# Fitting an antibody to the charged surface of uL22

A surface rich in carboxylates poses a chemical problem: a binder must replace the water around those charges with suitable partners while also covering the nonpolar patches between them. The site here, on large ribosomal subunit protein uL22, mixed acidic, basic and hydrophobic side chains across helices and loops.

Target sequence: MEVKAVSKYTGIPASKVRPLVNMVRGKKVDEALALLRFTPTPKAKFIAKLVKSAAANAENNYQLDPADLRVAKIFADDAPSMRRYRPRSRGRVSPIRKRSSHITVVVTEQEG

Starting antibody Fv: VH: DVQLKQSGPGLVQPSQSLSITCTVSGFSLSKFRVHWVRQSPGKGLEWLGVIKFNGKTKYNAAFISRLTISKDNSKSQVFFKMNSLQANDTGIYYCGRGGGSEQGDYWGQGTSVTVSS VL: DIQMTQTTSSLSASLGDRVTISCRASQDVFDFLNWYQQKPDGTVKLLIYYADNLASGVPSRFSGSGSGTDYSLTISNLEQEDIATYFCQQHFRLPLTFGGGTKLEIK

Structure prediction before any mutation:
Amino acid sequence: MEVKAVSKYTGIPASKVRPLVNMVRGKKVDEALALLRFTPTPKAKFIAKLVKSAAANAENNYQLDPADLRVAKIFADDAPSMRRYRPRSRGRVSPIRKRSSHITVVVTEQEG
Amino acid sequence: DVQLKQSGPGLVQPSQSLSITCTVSGFSLSKFRVHWVRQSPGKGLEWLGVIKFNGKTKYNAAFISRLTISKDNSKSQVFFKMNSLQANDTGIYYCGRGGGSEQGDYWGQGTSVTVSS
Amino acid sequence: DIQMTQTTSSLSASLGDRVTISCRASQDVFDFLNWYQQKPDGTVKLLIYYADNLASGVPSRFSGSGSGTDYSLTISNLEQEDIATYFCQQHFRLPLTFGGGTKLEIK
């Protein structure tokens, strides 16, 4: 049984998330959270929160034991870029692009 | 109306086996896992193991060599067997349903076990 | 294994008092922490789950707080029925482990 948590429009580019994704993919939830704690960046804290949410969902909704979960899947998809700017004069504008991603964490019971 | 009722002997001879049956009602063993915990004067509360809804088990490493947990979903029964009991295994043994915050945790009434020397 | 420590093994307080029971984990348990009440008759009841959520049917005078390695259970307006032993328990990593308990008595 797989249980997921999704965060859409995270404001974090997929390329910035990928090292953290690769670090925790396939790990037990307790190992993944420990690894993310030793990576003291806002992005690592964000991923840790999402992993915690997936584990809490598994416990609350599917009666799974958080201590017996692993990160079965974790990935980031590109989200549409937001084009932000407000023209001020002469009709000339310079688009500001904020890259973003959707991040999905899937947990399942540890095999065996 | 969730209940876990425990049966089994209270007095056990040294080196004998302990068997406890936990009969559950108000929930399905196919959807909830059941944990076993004991409480002893020397070591307080100790988690012994769990049987998951799919029948697979996890055991505390300290007990894995002498502990077997099994179940019969159709009879709503979970079976606990621990071999080679000694005096320091004296305590109260509980079965309990773990499961999600909104559905709560429920514990059996406990089985007091004395290993006489 | 994650060690759970409740340094106060026994606590006396008066009816109506506010008491706080502490629990420390040997490592971060990421809020996967429960509080249980064991009555003198041996009955065990979940009070707090996920560090700070009140379990169903539990009076609002109970509350949980903390994060990381340091957690607390607070009982406001202590009542006679609160005479019990209180345990913290982590469910972040197997084996599941409990604190040593804090026995609460009324003066």
């Amino acid at each position: 049984m797989e249980v997921k948590a999704v965060s859409k429009y995270t404001g974090i580019p997929a390329s910035k998330v990928r090292p953290l994704v690769n670090m925790v993919r396939g790990k037990k939830v307790d190992e993944a959270l420990a690894l993310l704690r030793f990576t003291p960046t806002p992005k690592a804290k964000f991923i840790a929160k999402l992993v915690k949410s997936a584990a809490a969902n598994a416990e609350n909704n599917y009666q799974l034991d958080p201590a017996d979960l692993r990160v079965a899947k974790i990935f980031a998809d590109d989200a549409p870029s937001m084009r932000r700017y407000r023209p001020r004069s002469r009709g000339r504008v310079s688009p500001i692009r904020k890259r973003s991603s959707h991040i999905t964490v899937v947990v399942t019971e540890q095999e065996g | 109306d969730v209940q876990l009722k425990q049966s089994g002997p209270g007095l056990v001879q040294p080196s004998q086996s302990l068997s406890i049956t936990c009969t559950v009602s108000g929930f399905s063993l196919s959807k909830f896992r059941v944990h076993w915990v004991r409480q002893s004067p020397g070591k307080g509360l100790e988690w012994l193991g769990v049987i998951k809804f799919n029948g697979k088990t996890k055991y505390n490493a300290a007990f894995i060599s002498r502990l077997t947990i099994s179940k019969d979903n159709s009879k709503s029964q979970v079976f606990f067997k621990m071999n080679s009991l000694q005096a320091n295994d004296t305590g109260i043994y509980y079965c309990g349903r773990g499961g999600g915050s909104e559905q709560g945790d429920y514990w059996g009434q406990g089985t007091s076990v004395t290993v006489s020397s | 294994d994650i060690q759970m420590t409740q340094t106060t093994s026994s606590l006396s307080a008066s009816l109506g008092d506010r008491v706080t029971i502490s629990c420390r984990a040997s490592q971060d348990v990421f809020d996967f922490l429960n509080w249980y009440q064991q009555k003198p008759d041996g009955t065990v009841k979940l009070l707090i789950y996920y560090a700070d959520n009140l379990a169903s049917g539990v009076p609002s005078r109970f509350s949980g707080s903390g994060s990381g390695t340091d957690y607390s259970l607070t009982i406001s307006n202590l009542e006679q029925e609160d005479i019990a032993t209180y345990f913290c328990q982590q469910h972040f990593r197997l084996p599941l482990t409990f604190g040593g308990g804090t026995k609460l008595e009324i003066k």

All structures and binding changes were computational predictions, with nothing measured at the bench. Numbering runs sequentially along each chain. HC and LC mark the antibody's heavy and light chains, and residues without either label belong to the target. Each candidate was built on and compared with the reference, the best design so far.

## HC Ser101Ile and LC Phe92Lys

HC Ser101 grazed Asn60, while LC Phe92 rested against helical Asp30 and Leu33. Replacing both was computed to be strongly unfavorable. HC Ile101 still only grazed Asn60. LC Lys92 kept Asp30 and made a backbone hydrogen bond with Ala67 but lost Leu33. Other contacts shifted, including loss of the HC Lys52 salt bridge to Asp68. Neither edit could be blamed individually.

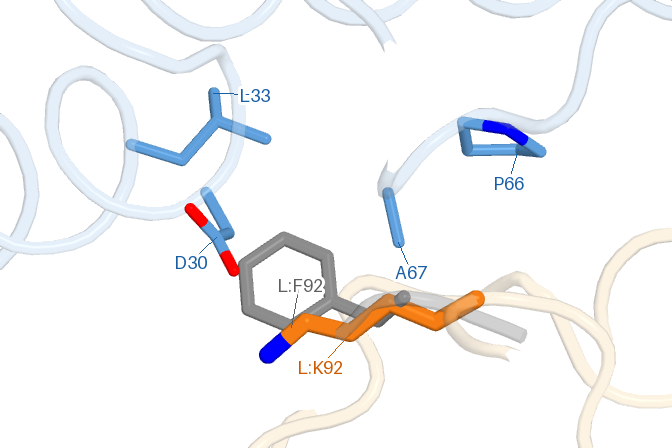
LC Phe92Lys near Asp30, Leu33 and Ala67, with the old side chain gray, the new one orange and target residues blue. These views use one predicted model apiece and draw its polar contacts as dashes; the discussion ignores those that don't recur across predictions.

## LC Leu94Lys

LC Leu94, in CDR-L3, lay against Ala67 in an acidic target loop. Lysine was computed to be roughly neutral. It formed salt bridges with Asp65 and Asp68, while HC Phe53 lost touch with Glu109. The new charge pairs may only have repaid the cost of shedding water and giving up a nonpolar contact.

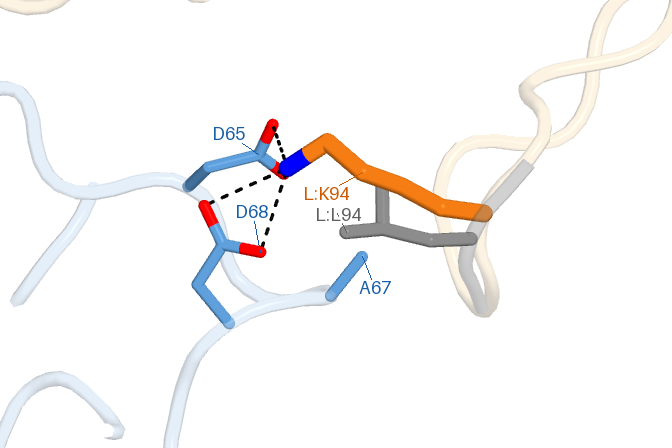
LC Leu94Lys beside Asp65, Ala67 and Asp68.

## HC Ser101Leu

HC Ser101, in CDR-H3, made only glancing contact with Asn60. The computed effect of leucine was negligible. It leaned on Glu59 and hydrogen-bonded through its backbone to Asn60. LC Tyr50 also bonded to Asn60, and HC Phe53 left Glu109. These polar neighbors probably offered little reward for a hydrophobic side chain.

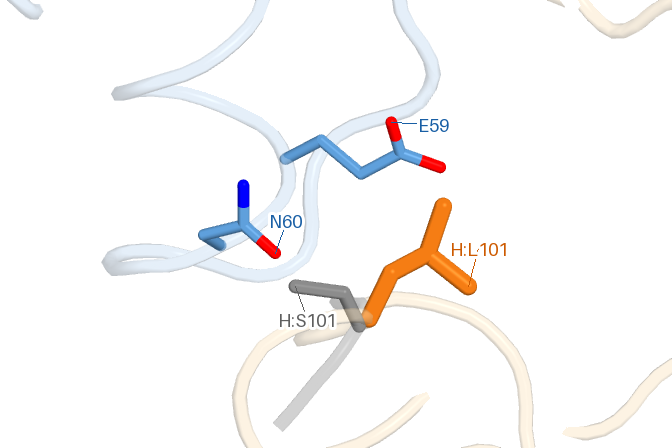
HC Ser101Leu with Glu59 and Asn60.

## HC Gly100Ala and LC Phe32Tyr

HC Gly100 skimmed Glu59, Asn60 and Gln63, and LC Phe32 nestled against Lys52, Ala55 and Pro66. Together the edits were computed to be unfavorable. HC Ala100 brushed only Glu59, LC Tyr32 retained only Pro66, and LC Tyr50 lost Ala56. Looser packing along the helix was a plausible cause, though this candidate could not separate the edits.

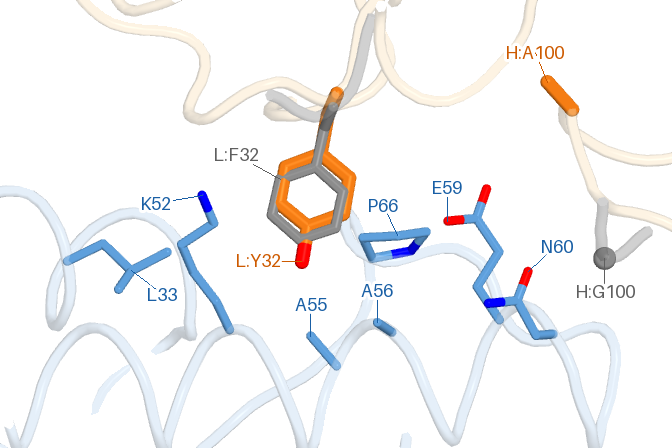
HC Gly100Ala and LC Phe32Tyr among Lys52, Ala55, Glu59 and Pro66.

## HC Gly100Ala

Here the glycine lying lightly over Glu59, Asn60 and Gln63 was changed alone. Computed binding was essentially unchanged. HC Ala100 made a backbone hydrogen bond to Glu59, and there was apparently room for a methyl group. This pointed toward the tyrosine as the liability in the preceding pair.

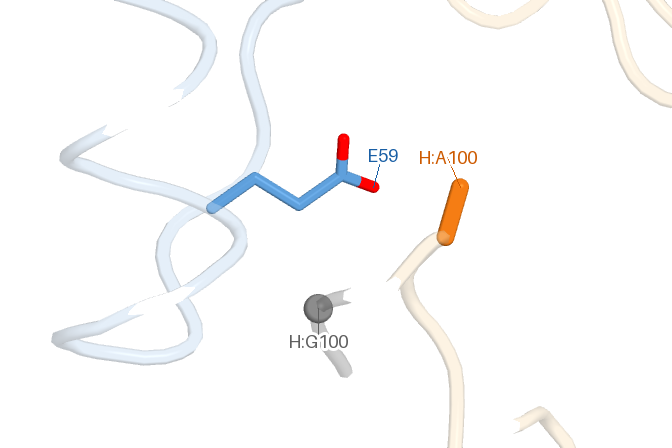
HC Gly100Ala near Glu59, with the old binder overlaid on the new pose.

## LC His91Asp

LC His91, in CDR-L3, hydrogen-bonded to Glu59. Aspartate was computed to be highly unfavorable. The complex could not be placed reliably, so no new contacts could be read. Replacing a hydrogen-bond donor with a carboxylate beside a glutamate likely turned attraction into repulsion.

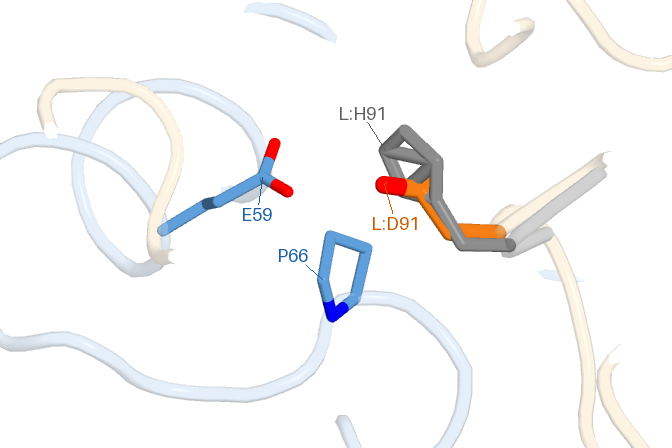
LC His91Asp near Glu59 and Pro66, with the variant overlaid on the earlier pose.

## LC Phe92Asp

The ring of LC Phe92 covered Asp30 and Leu33. A large unfavorable change was computed for aspartate, and the binding arrangement became uncertain. The edit presumably removed nonpolar cover while bringing negative charge close to Asp30.

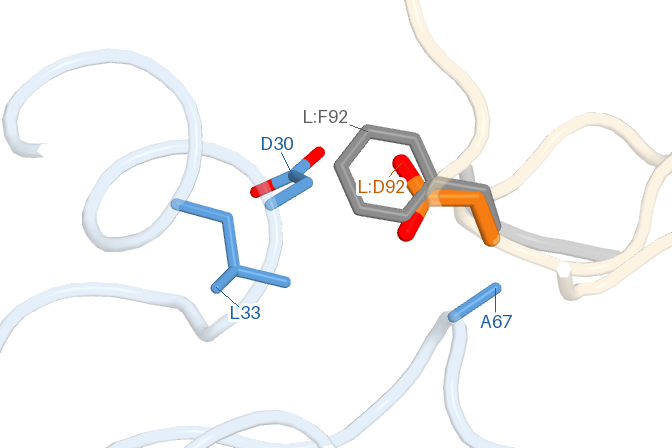
LC Phe92Asp by Asp30, Leu33 and Ala67, with the variant superimposed on the earlier pose.

## LC Phe32Tyr

LC Phe32, in CDR-L1, sat among Lys52, Ala55 and Pro66. On its own, tyrosine was computed to be sharply unfavorable, leaving no dependable model of the complex. A snug, largely nonpolar niche may have had neither space nor a partner for the hydroxyl. Why the penalty was milder alongside HC Gly100Ala remained unexplained.

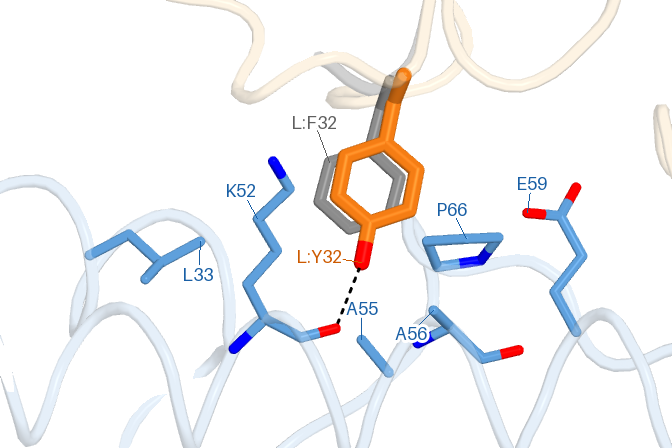
LC Phe32Tyr with Lys52, Ala55, Ala56 and Pro66.

## HC Phe53Tyr and LC Phe30Tyr

HC Phe53 touched Leu64 and Glu109, while LC Phe30 lay against Leu33 and Arg37. Adding a hydroxyl to each was computed to be unfavorable. HC Tyr53 hydrogen-bonded to Glu109 but left Leu64. LC Tyr30 stayed on Leu33 and bonded to its backbone but left Arg37. The hydrogen bonds seemingly failed to repay the lost packing, although each edit's share was unknown.

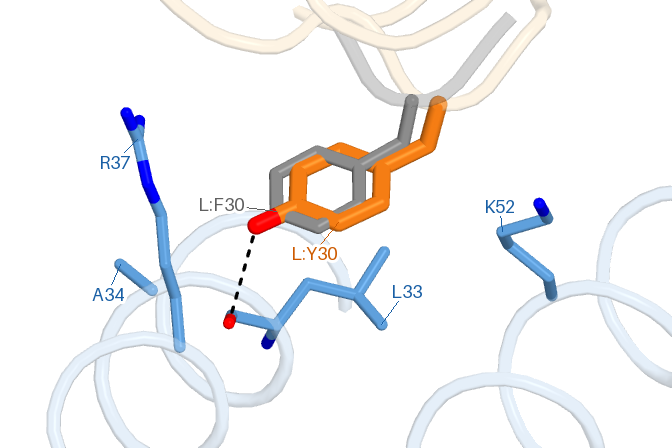
LC Phe30Tyr beside Leu33, Ala34 and Arg37.

## LC Tyr50Glu

LC Tyr50, in CDR-L2, rested on helical Ala56. Glutamate was computed to be favorable, and this candidate became the reference. LC Glu50 hydrogen-bonded to Asn60, and LC His91 gained contact with Pro66. These gains may have outweighed the new carboxylate's closeness to Glu59, a like-charge pairing that made the result hard to anticipate.

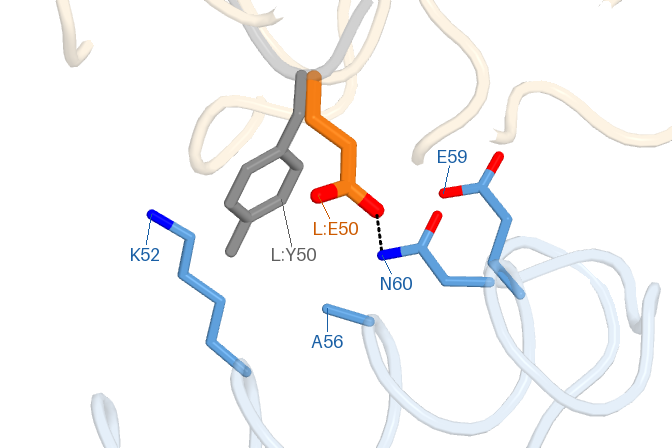
LC Tyr50Glu among Lys52, Ala56, Glu59 and Asn60.

## LC Phe30Met and LC Asp31Thr

In the new reference, LC Phe30 covered Leu33 and Arg37, and LC Asp31 formed a salt bridge with Lys52. This CDR-L1 pair of edits was computed to be very unfavorable, with no trustworthy placement of the antibody. Losing the flat ring, the charge pair or both could have been responsible.

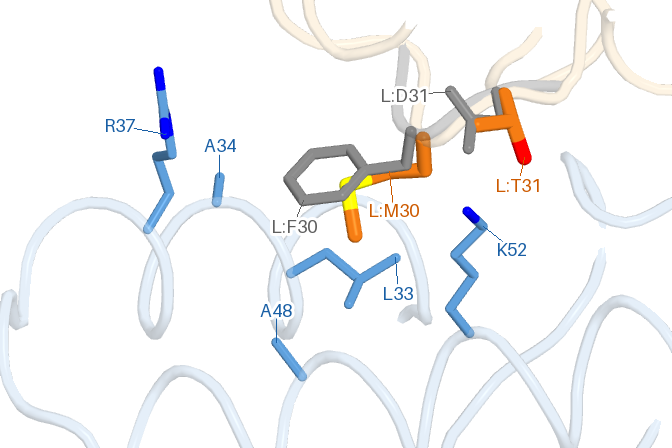
LC Phe30Met and LC Asp31Thr near Leu33, Arg37 and Lys52, with the variant overlaid on the earlier pose.

## HC Arg33Lys and HC Gly100Tyr

HC Arg33 lay along Asp65, and HC Gly100 just reached Glu59 and Asn60. The combination was computed to be strongly unfavorable. HC Lys33 formed a salt bridge with Asp65 and bonded to the Gln63 backbone, HC Tyr100 pressed against Glu59, and HC Phe53 lost Leu64. The contacts did little to explain so large a penalty, though crowding by the ring was possible.

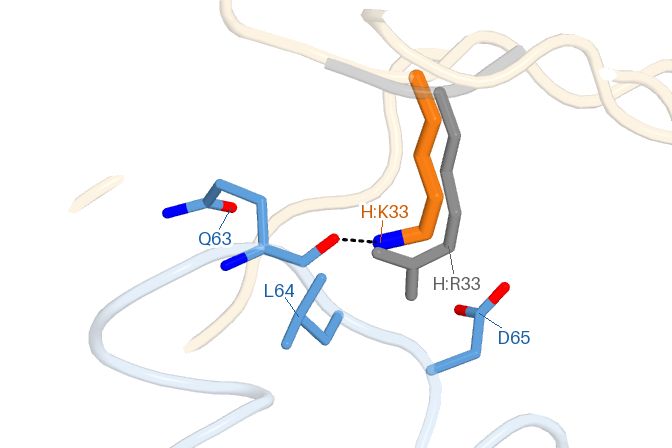
HC Arg33Lys with Gln63, Leu64 and Asp65.

## HC Gly100Leu

HC Gly100 again started in faint contact with Glu59 and Asn60. Computation found leucine unfavorable. Despite its bulk, it merely brushed Glu59, Asn60 and Gln63. Since alanine had been tolerated, the larger side chain may have strained CDR-H3 without finding a hydrophobic partner.

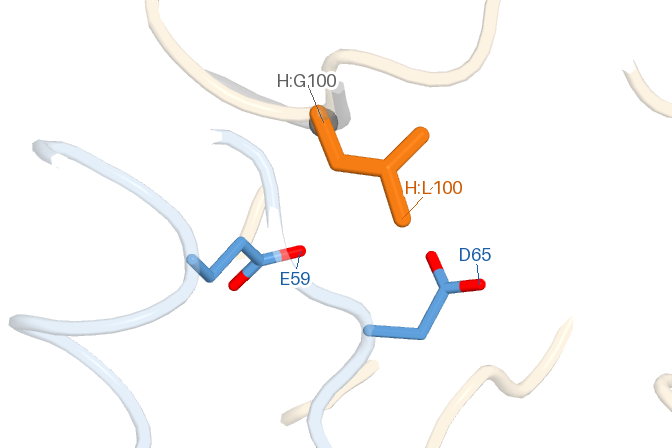
HC Gly100Leu near Glu59 and Asp65.

## LC Arg93Gln

LC Arg93 lay against Asp30 and formed a salt bridge with it. Glutamine was computed to be markedly unfavorable, and the complex was no longer well defined. A shorter, neutral amide could not supply the same charge pairing, suggesting that this bridge helped anchor CDR-L3.

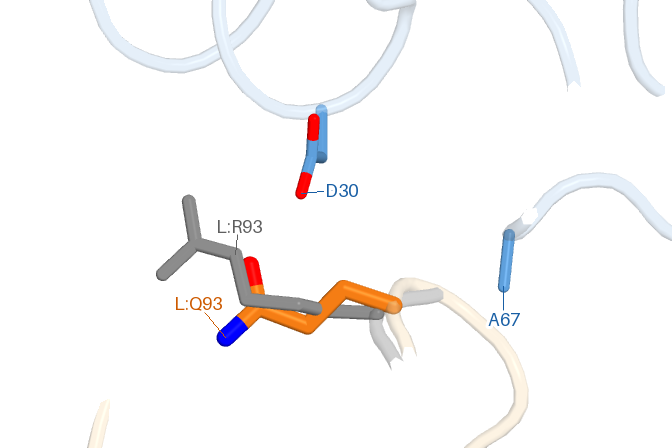
LC Arg93Gln by Asp30 and Ala67, with the variant superimposed on the earlier pose.

## HC Ser101Gly

In this reference, HC Ser101 sat against Asn60. Removing its side chain made little computed difference. Glycine skimmed Glu59 and Asn60, while neighboring HC Glu102 moved onto Asn60 and made a backbone hydrogen bond. As with leucine, the loop seemed able to adjust, implying that the serine contributed little.

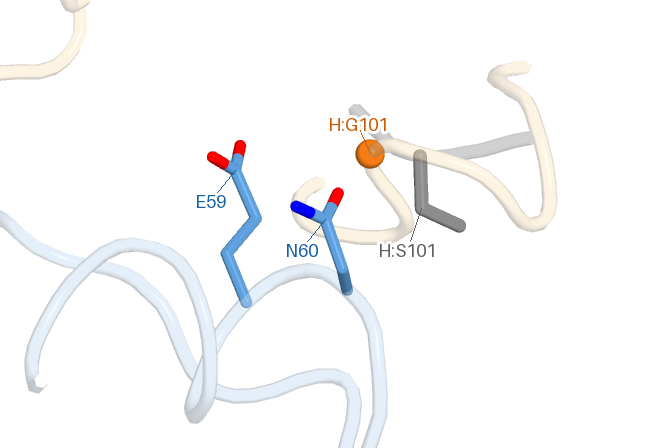
HC Ser101Gly beside Glu59 and Asn60.

## HC Gly100Glu and HC Ser101Ile

HC Gly100 lightly touched Glu59 and Asn60, and HC Ser101 rested on Asn60. Changing both was computed to be highly unfavorable and gave no credible pose. Glutamate might have repelled Glu59, or the branched isoleucine might have constrained the loop. Neither was tested alone.

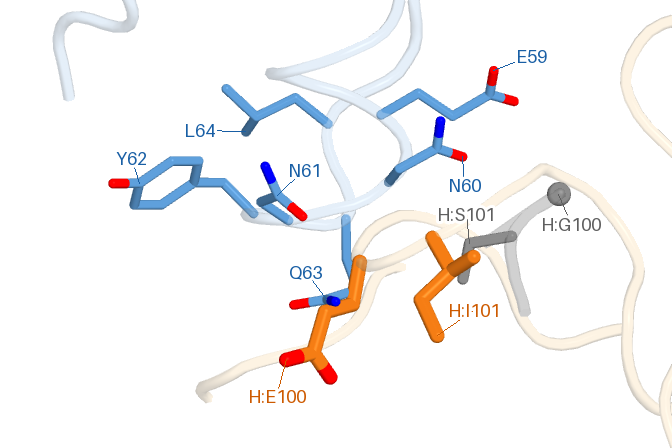
HC Gly100Glu and HC Ser101Ile near Glu59, Asn60 and Gln63, with the variant overlaid on the earlier pose.

## LC Phe92Leu

LC Phe92 still spanned Asp30 and Leu33. Leucine was computed to be about neutral. It kept Asp30 but lost Leu33, and LC His91 drew away from Pro66. Contact with Leu33 thus appeared dispensable here. An uncharged, nonpolar side chain may have mattered more, consistent with the earlier aspartate and lysine candidates.

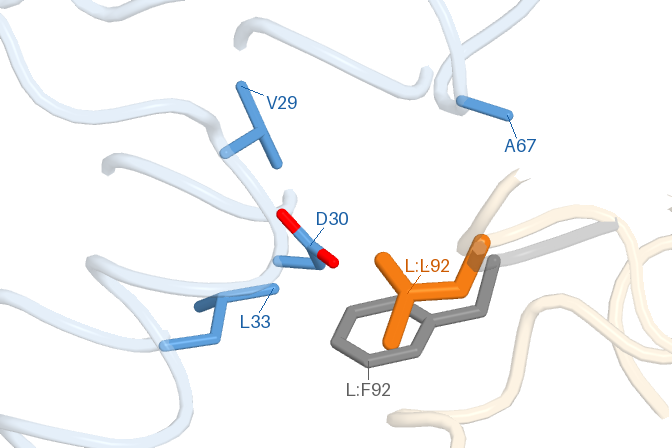
LC Phe92Leu with Val29, Asp30 and Leu33.

## HC Gln103Arg and LC Phe92Leu

HC Gln103, in CDR-H3, now only grazed Gln63, while LC Phe92 contacted Asp30 and Leu33. The pair was computed to be favorable and became the reference. HC Arg103 formed a salt bridge with Glu59. LC Leu92 again kept only Asp30, and LC His91 again lost Pro66. Because leucine alone was neutral, arginine probably supplied the gain, perhaps also easing repulsion between Glu59 and LC Glu50.

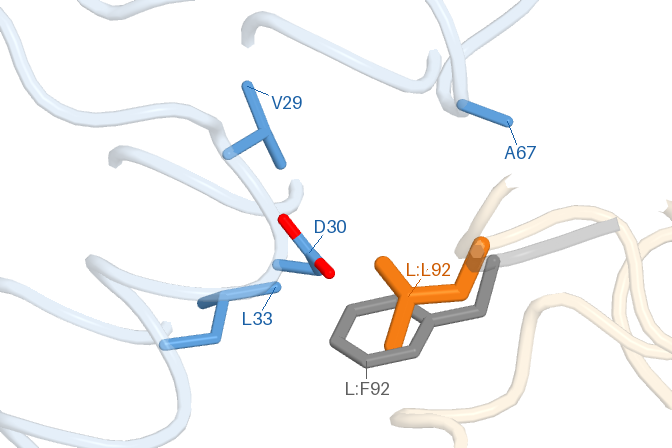
LC Phe92Leu near Val29, Asp30, Leu33 and Ala67.

## What the predictions favored

The best design carried LC Tyr50Glu, LC Phe92Leu and HC Gln103Arg. It was computed to be much more favorable than the start, with a confidently modelled interface.

Final sequence: VH: DVQLKQSGPGLVQPSQSLSITCTVSGFSLSKFRVHWVRQSPGKGLEWLGVIKFNGKTKYNAAFISRLTISKDNSKSQVFFKMNSLQANDTGIYYCGRGGGSERGDYWGQGTSVTVSS VL: DIQMTQTTSSLSASLGDRVTISCRASQDVFDFLNWYQQKPDGTVKLLIYEADNLASGVPSRFSGSGSGTDYSLTISNLEQEDIATYFCQQHLRLPLTFGGGTKLEIK

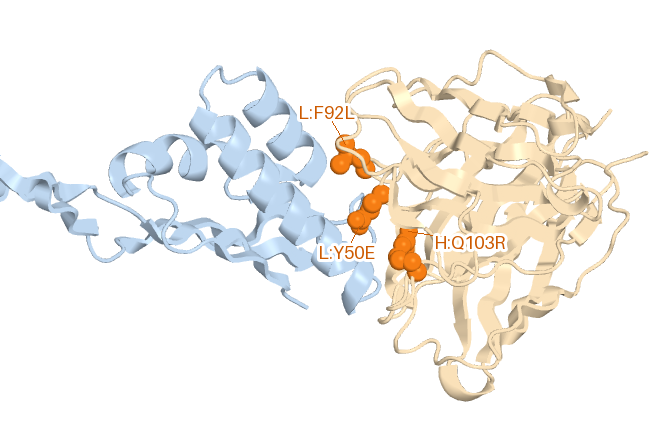
The whole final complex, with the target pale blue, the binder pale orange and side chains that differ from the start as orange spheres.

The predictions favored complementary partners for the target's charges: LC Arg93 at Asp30, and HC Arg103 with the donor LC His91 at Glu59. Nearby, LC Glu50 supplied an acceptor for Asn60. In the final model, HC Arg33, HC Lys52 and HC Lys58 met the acidic patch of Asp65, Asp68 and Glu109, while LC Asp28 and LC Asp31 paired with Arg37 and Lys52. Those pairings were not tested individually, and an extra lysine at LC position 94 brought no predicted gain.

Between the charges, the predictions favored nonpolar side chains: phenylalanine at LC position 32, and phenylalanine or leucine at LC position 92. Combined edits more tentatively supported keeping LC Phe30 and HC Phe53. HC position 100 suited glycine or alanine, whereas HC position 101 accepted glycine, serine or leucine. The changes to avoid were aspartate at LC position 91 or 92, a hydroxyl on LC Phe32, bulk at HC position 100, and loss of the positive charge facing Asp30.